# Side-chain swaps in a minibinder against a DUF6285 protein

The target was a DUF6285 domain-containing protein from Pseudomonadota.

Target sequence: MAVKRIAAETLIELAVDTLRAEIYPTLPPEHRYTAAMIANALEIARREILADDDTARWRLLDELYPDGDGDMKRLALDIRSGKVNTNNKPDLHERLRAILVEELRVRNPRFLKSRESPGEVTD

Starting binder, 72 residues: PSLEELLEEAKKESENGDPKQTALIFLDKVLEVIEKEAKKTGKSVKEVDYLEVFKGENPFDILAKVSPRLFN

In silico complex, binder last:
């Protein structure tokens, strides 16, 4: 890691802890359900960051940028410039698709099911 | 078919033009074209030259432009 900073999942954890400790006790009952939904959404986001569902992204970046300083912005620039292409990365198509699938599996799993097998998901 | 046509089809098939759905559908449509070319020429999909199929246009360059949330 080239620059020291607080990890995004740690910031989310702090936000949830603060919401639960300092805001929940002060809320009237009509707002507590909404606050619980906000906390749940934040916990899902934290688990998404921590879970293996970013595996395709990290695996591709580690392969392309072995010194650990790769990110998706650098990959986009390298694709645009031709440094990364299907000749020097023959599985690029498959790997980019896997990244999209991982992100969509959390955010819109219904959409993914409709694409995997039209006959299996349309019931 | 041109990459612009495939992208427009992907946008229409996505929910409200969602960029990540559009990107996935676009990649699938691109792969269909590449698979057809592979069959025609007896090559594996990995051997097909994407730039030659799309007349010098790079589908991954287009993907990088239209899906900014994929790339940060």
């Amino acid at each position: 890691m080239a620059v020291k900073r607080i990890a995004a999942e740690t910031l989310i954890e702090l936000a949830v802890d603060t919401l639960r400790a300092e805001i929940y006790p002060t809320l009237p009952p009509e707002h507590r359900y909404t606050a619980a939904m906000i906390a749940n959404a934040l916990e899902i986001a934290r688990r998404e960051i921590l879970a293996d569902d970013d595996t395709a992204r990290w695996r591709l970046l580690d392969e392309l940028y072995p010194d650990g300083d790769g990110d998706m912005k650098r990959l986009a620039l390298d694709i645009r410039s031709g440094k990364v292409n299907t000749n020097n990365k023959p599985d690029l198509h498959e790997r980019l698709r896997a990244i999209l699938v991982e992100e969509l599996r959390v955010r819109n799993p219904r959409f993914l099911k409709s694409r995997e097998s039209p006959g299996e998901v349309t019931d | 078919p041109s990459l612009e046509e495939l992208l427009e089809e992907a946008k229409k098939e996505s929910e409200n033009g969602d960029p990540k759905q559009t990107a996935l559908i676009f990649l699938d449509k691109v792969l269909e074209v590449i698979e057809k070319e592979a069959k025609k020429t007896g090559k594996s999909v990995k051997e097909v030259d994407y730039l030659e199929v799309f007349k010098g246009e790079n589908p991954f360059d287009i993907l990088a432009k239209v899906s900014p949330r994929l790339f940060n």

The site was mostly helical. Target residues I79, L92, L96, L100, L104 and F111 offered nonpolar surface, interspersed with polar T86, H93 and N108 and charged R80, R97, E103 and R115. All structures and outcomes here are a model's predictions, plausible but untested by experiment.

Each mutant was built on, and compared with, the best design so far, called the template. Swaps always refer to binder residues.

## D28E/F60I

In the starting binder, D28 in helix 2 formed salt bridges with target R97 and R115, while F60 in helix 4 lay against target T86, L92, H93 and L96. In silico, this mutant's affinity declined sharply relative to the template. No reliable complex emerged. A longer acid may have misaligned the bridges, or isoleucine may have covered less surface than the ring.

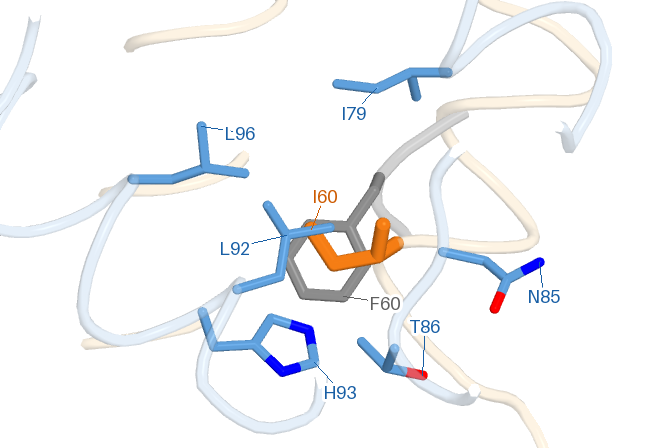
F60I near target T86, L92, H93 and L96, with the old side chain gray, the new one orange and target residues blue. Throughout, dashed lines are the polar contacts of just the one model drawn; the description keeps to bonds found in a majority of the models.

## E15D/L63V

The binder's loop residue E15 hydrogen-bonded to target N108, and L63 in helix 4 grazed target L96. Put simply, the pair was predicted to make the binder stick less tightly. D15 only brushed target N108, V63 made no lasting contact, and binder E32 came near the like-charged target E120. Both swaps shortened side chains, so lost reach was a plausible cause.

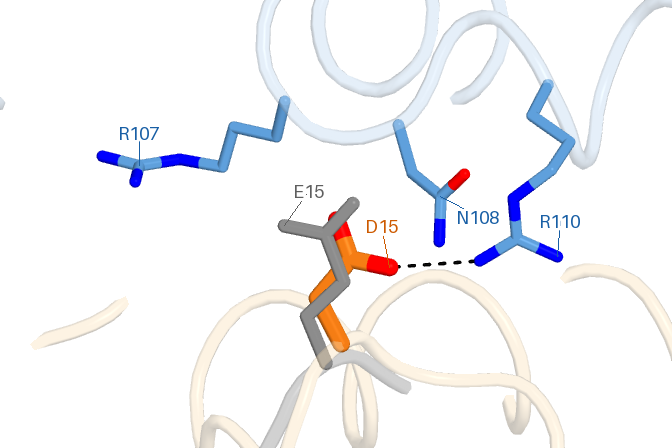
E15D near target R107, N108 and R110, with the old binder laid onto the new pose.

## L27M/F60W/N72K

Binder L27 in helix 2 nestled against target H93, L96, R97 and L100, with a backbone hydrogen bond to H93. Binder F60 shared part of that patch, and the terminal N72 skimmed target K73. When introduced together, these swaps severely impaired predicted binding. The model could not place the binder with confidence. Tryptophan may have crowded the patch, but no single swap could be blamed.

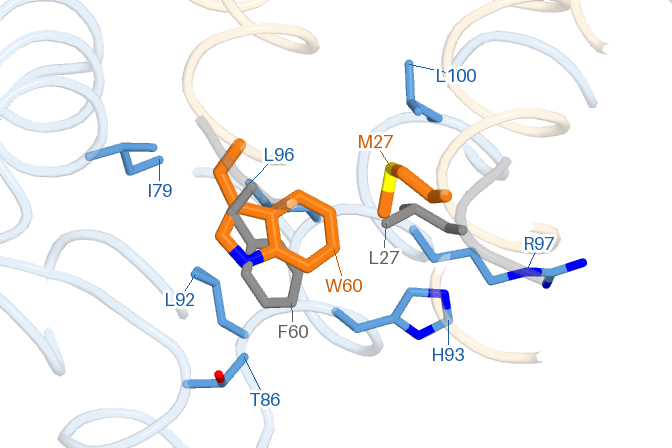
F60W and L27M among target L92, H93, L96, R97 and L100.

## K20R/L24K/F60I

On binder helix 2, K20 touched target L100 and L104 and paired with E103, while L24 contacted target R97, L100, L104 and F111. Binder F60 covered the patch around target L92. Carrying these swaps, the binder was expected to interact far more weakly than the template. Its docking was uncertain. Burying a lysine among leucines is generally costly, though losing the aromatic ring may also have mattered.

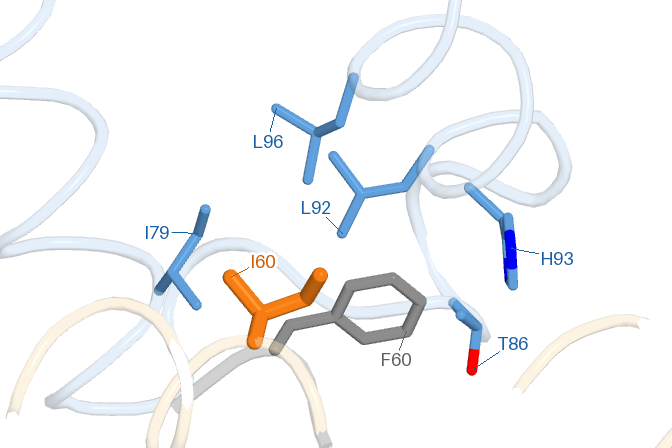
F60I near target L92, H93 and L96, with the mutant laid onto the earlier design's pose.

## K20L/T22V/E52K

Binder K20 lay along target L100 and L104 and formed a salt bridge with E103. Neither T22 in binder helix 2 nor E52 in helix 3 steadily touched the target. What followed from these swaps was a predicted enhancement of binding, and the mutant became the template.

Binder L20 rested on target L104, while V22 and K52 stayed out of contact. Leucine against leucine may have been worth more than the salt bridge, since charges pay a price for shedding water. The other swaps could also have helped through the binder's own fold.

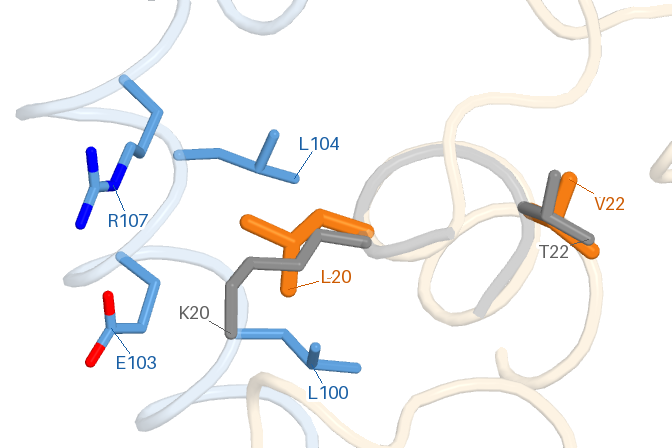
K20L and T22V, shown with target L100, E103, L104 and R107.

## Q21W

Q21 in binder helix 2 leaned on target F111. In silico, the Q21W mutant's affinity fell far below the template's. No dependable pose was available to explain why, but the large indole may not have fitted. An aromatic neighbor on the target evidently did not guarantee a place for another ring.

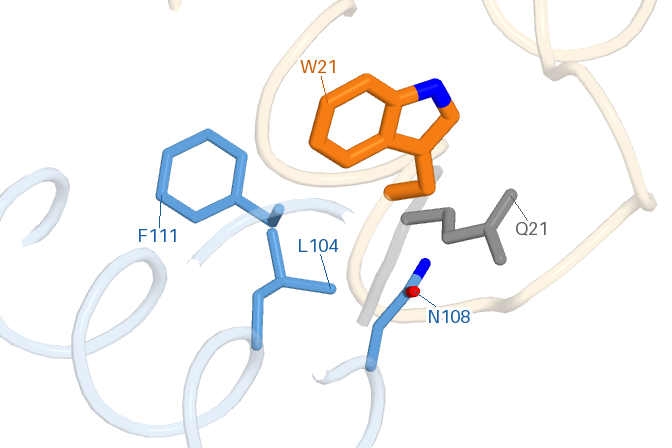
Q21W beside target L104, N108 and F111.

## L24T/Y50N/A64L

Binder L24 touched target R97, L100 and L104. Y50 in binder helix 3 lay against target T86 and H93, hydrogen-bonding to the latter, and A64 in helix 4 grazed target A76 and R80. Put simply, this mutant was predicted to stick much less tightly. Its placement was unresolved. Two smaller, polar side chains probably sacrificed packing, and the effect of A64L could not be separated out.

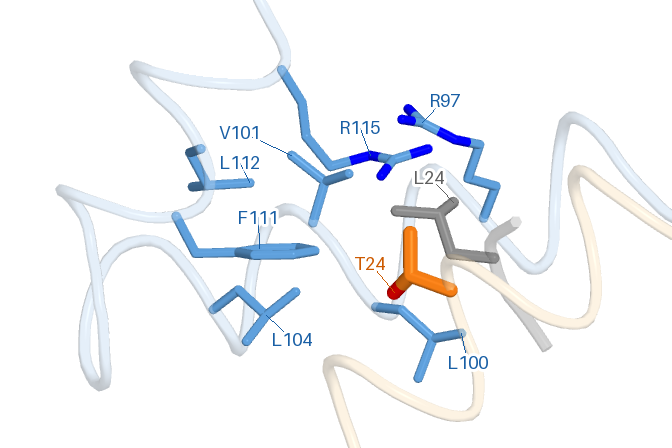
L24T amid target R97, L100, L104 and F111.

## I25S/L27Q

On binder helix 2, I25 touched target F111, and L27 sat against target H93, L96, R97 and L100. When introduced into the template, the swaps greatly impaired modelled binding.

Yet S25 hydrogen-bonded to target R115, Q27 kept leucine's partners and added a hydrogen bond to the backbone of target R97, and binder E13 gained a salt bridge to target R115. The new polar bonds apparently did not repay the loss of buried nonpolar surface.

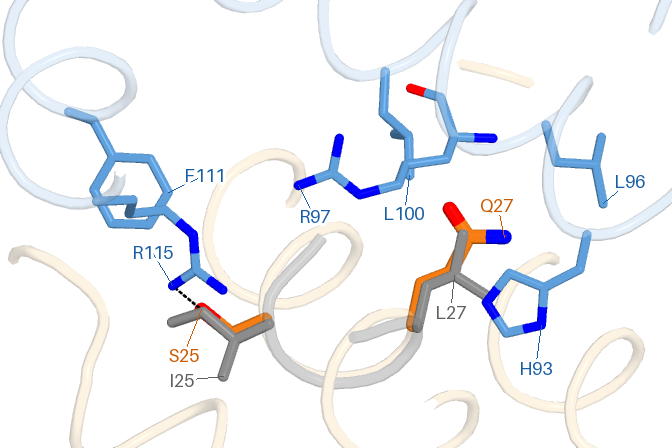
L27Q and I25S with target H93, L96, R97, L100, F111 and R115.

## E15W

In this template, the binder's loop residue E15 only brushed target N108. Carrying E15W, the binder formed a stronger predicted interaction, and this mutant became the template.

W15 spread across target N108, R110 and F111. An indole can lie against both an aromatic ring and the flat end of an arginine, which probably suited this patch. The loop may also have offered room that helical position 21 lacked.

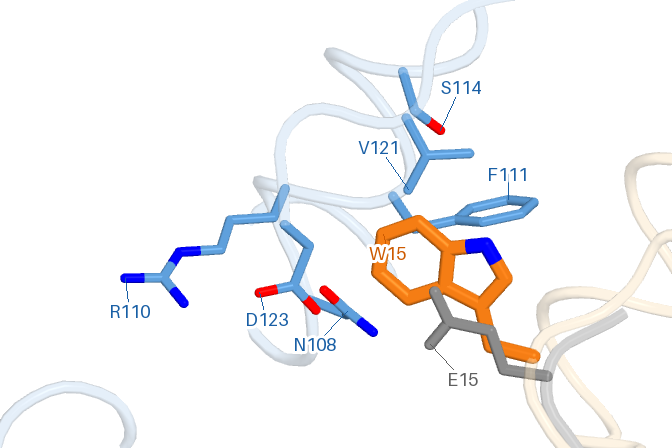
E15W near target N108, R110, F111 and S114.

## Y50E

Binder Y50 rested on target T86 and hydrogen-bonded to target H93. What followed the swap to glutamate was a large impairment of computed binding.

E50 still bonded to the histidine but no longer touched target T86. Binder L27 lost its backbone bond to target H93 and its contact with L100, and binder V30 also parted from the histidine. The tyrosine therefore seemed to support the surrounding interface in a way that a hydrogen bond alone could not.

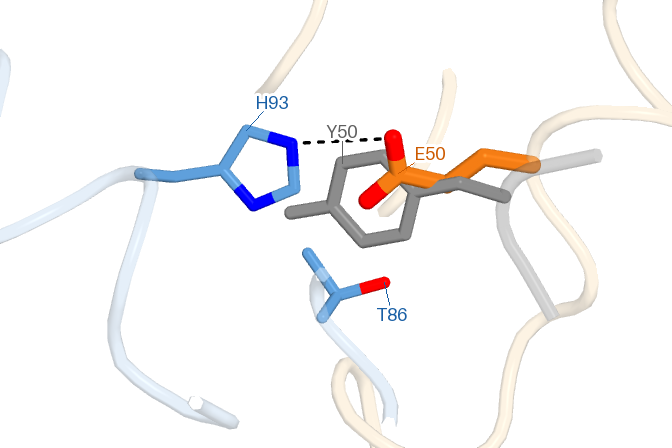
Y50E beside target T86 and H93.

## L24S/R69M

Binder L24 lay against target R97, L100 and L104, while the binder's loop residue R69 sat near the similarly positive target R107. In silico, this mutant's affinity dropped steeply relative to the template. S24 only skimmed target L100, L104 and F111, and M69 scarcely reached target R107. Any relief of repulsion was probably outweighed by the lost leucine packing.

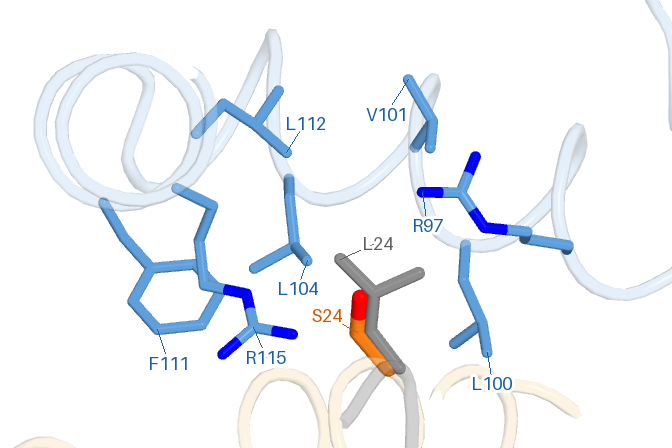
L24S among target R97, L100, L104 and F111.

## Y50F/F60L

Binder Y50 touched target T86 and bonded to H93, and binder F60 covered target T86, L92, H93 and L96. Put simply, these swaps were expected to loosen the binder's hold greatly.

F50 touched target T86 and H93 without the hydrogen bond, and L60 reached only target L92 and L96. Binder L27 and V30 lost the same contacts as with Y50E. This hinted that tyrosine's ring and hydroxyl both mattered, although F60L could have shared the blame.

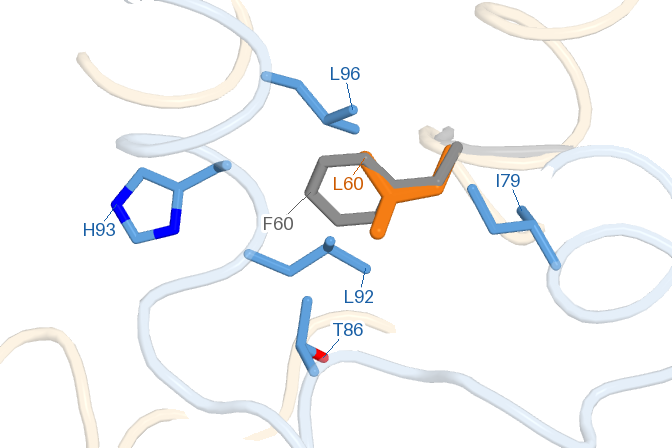
F60L near target T86, L92, H93 and L96.

## A23L/L24Y/L63R

A23 in binder helix 2 touched target L100, its neighbor L24 met target R97, L100 and L104, and binder L63 grazed target L96. When introduced together, the swaps badly impaired predicted binding. No trustworthy arrangement was found. Added bulk on helix 2 may have held the proteins apart, or arginine may have been unwelcome beside a leucine.

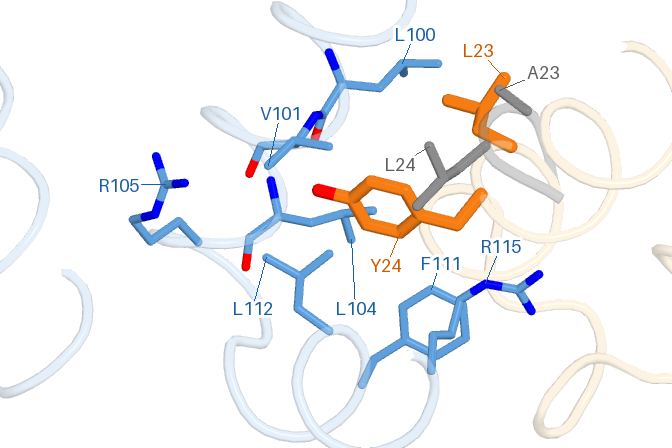
L24Y and A23L near target L100, V101, L104 and F111, with the mutant laid onto the earlier design's pose.

## W15D/L20K/F60V

Binder W15 covered target N108, R110 and F111, binder L20 touched target L104, and binder F60 met target T86, L92, H93 and L96. Carrying these swaps, the binder formed a far weaker modelled interaction than the template.

D15 hardly reached target N108, and V60 touched only target I79 and L92. K20 restored the salt bridge to target E103, which apparently could not compensate for removing two aromatic side chains.

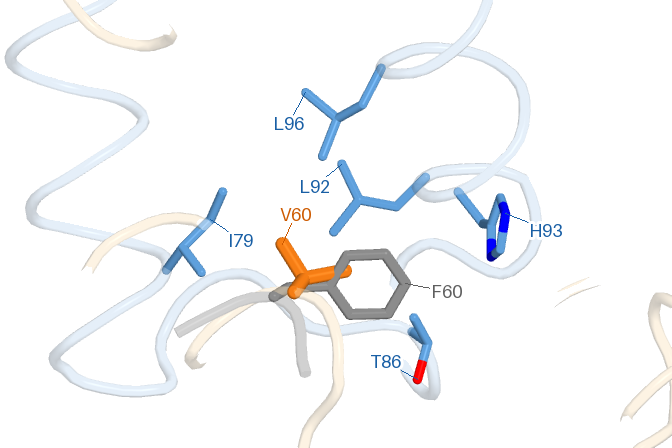
F60V with target I79, T86, L92, H93 and L96.

## L20I/D28N/Y50F

Binder L20 touched target L104, D28 paired with target R97 and R115, and Y50 engaged target T86 and H93. What followed from these swaps was a severe impairment of predicted binding. The pose was too uncertain to interpret. Although sizes hardly changed, asparagine lacked the charge and phenylalanine the hydroxyl, and either loss could have been costly.

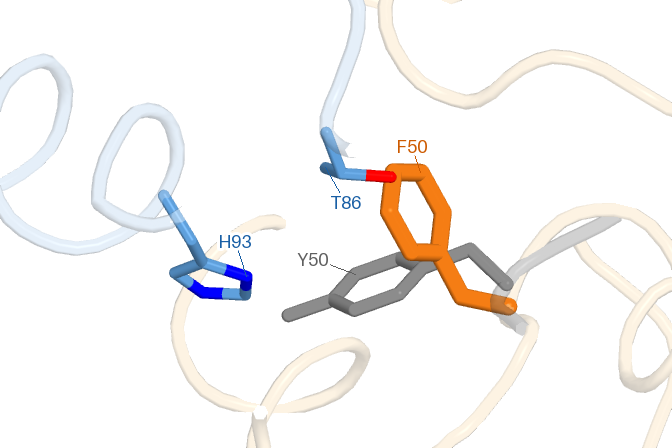
Y50F beside target T86 and H93, with the mutant laid onto the earlier design's pose.

## L24Q

Binder L24 sat against target R97, L100 and L104. In silico, the L24Q mutant's affinity declined greatly relative to the template. Q24 touched target R97, L104 and F111 but not L100. This swap isolated position 24 and suggested that a polar amide was a poor match for the leucine-rich surface, consistent with the lysine, threonine and serine mutants.

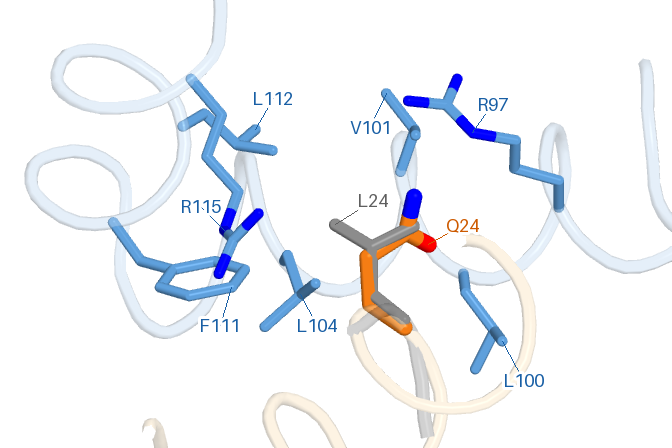
L24Q among target R97, L100, L104 and F111.

## L31F/A64I

L31 in binder helix 2 touched target H93, and A64 in helix 4 touched target R80. Put simply, the pair was predicted to make the binder stick more tightly, and it was kept.

F31 stayed on the histidine, while I64 reached target A76, I79 and R80. Binder L63 settled onto target L96, although binder D61 lost its packing against target R80, and binder F71 lost its contacts with target K73 and L75. Isoleucine plausibly filled spare space, and phenylalanine may have suited the histidine ring, but neither was tested alone.

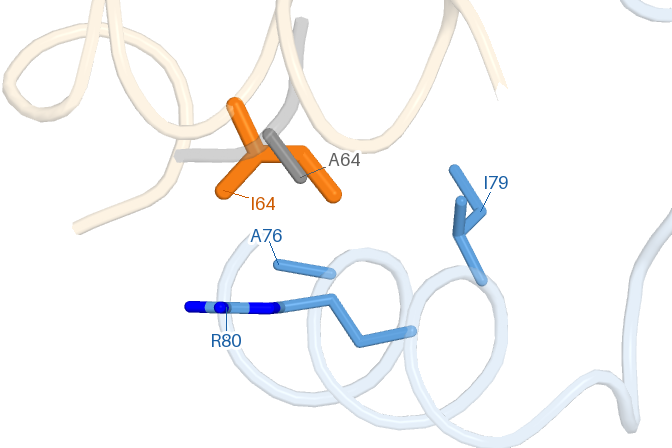
A64I beside target A76, I79 and R80.

## The resulting design

The best design carried E15W/K20L/T22V/L31F/E52K/A64I. It was predicted to bind far better than the starting binder, with a confidently modelled interface.

Final sequence: PSLEELLEEAKKESWNGDPLQVALIFLDKVFEVIEKEAKKTGKSVKEVDYLKVFKGENPFDILIKVSPRLFN

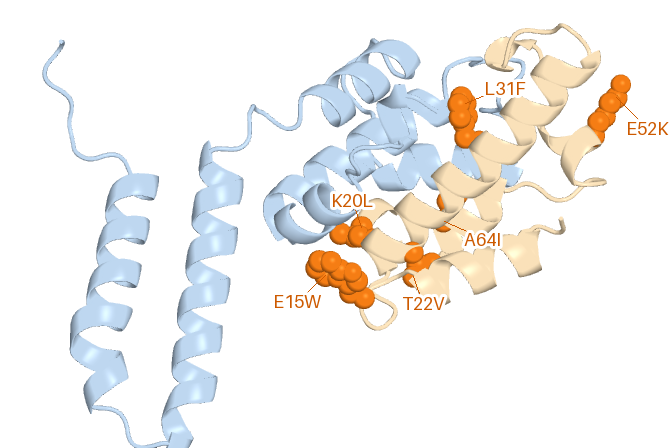
The whole final complex, with the target pale blue, the binder pale orange and side chains that differ from the start as orange spheres.

## What this target wanted from a binder

The predictions favored a nonpolar core, with binder leucines 24 and 27 against the target helix bearing L96, L100 and L104. Around target H93, they favored tyrosine at binder position 50 and phenylalanine at 60, while aspartate at 28 paired with target R97 and R115. Single swaps supported positions 24 and 50, whereas evidence for 27, 28 and 60 came only from combinations.

Predicted gains came from nonpolar side chains around that core: tryptophan at binder position 15 and, within combined swaps, leucine at 20, phenylalanine at 31 and isoleucine at 64. The predictions disfavored polar replacements in the core, even those that added hydrogen bonds, as well as tryptophan at 21, added bulk at 23 and 24, and every mutant that replaced binder Y50 or F60.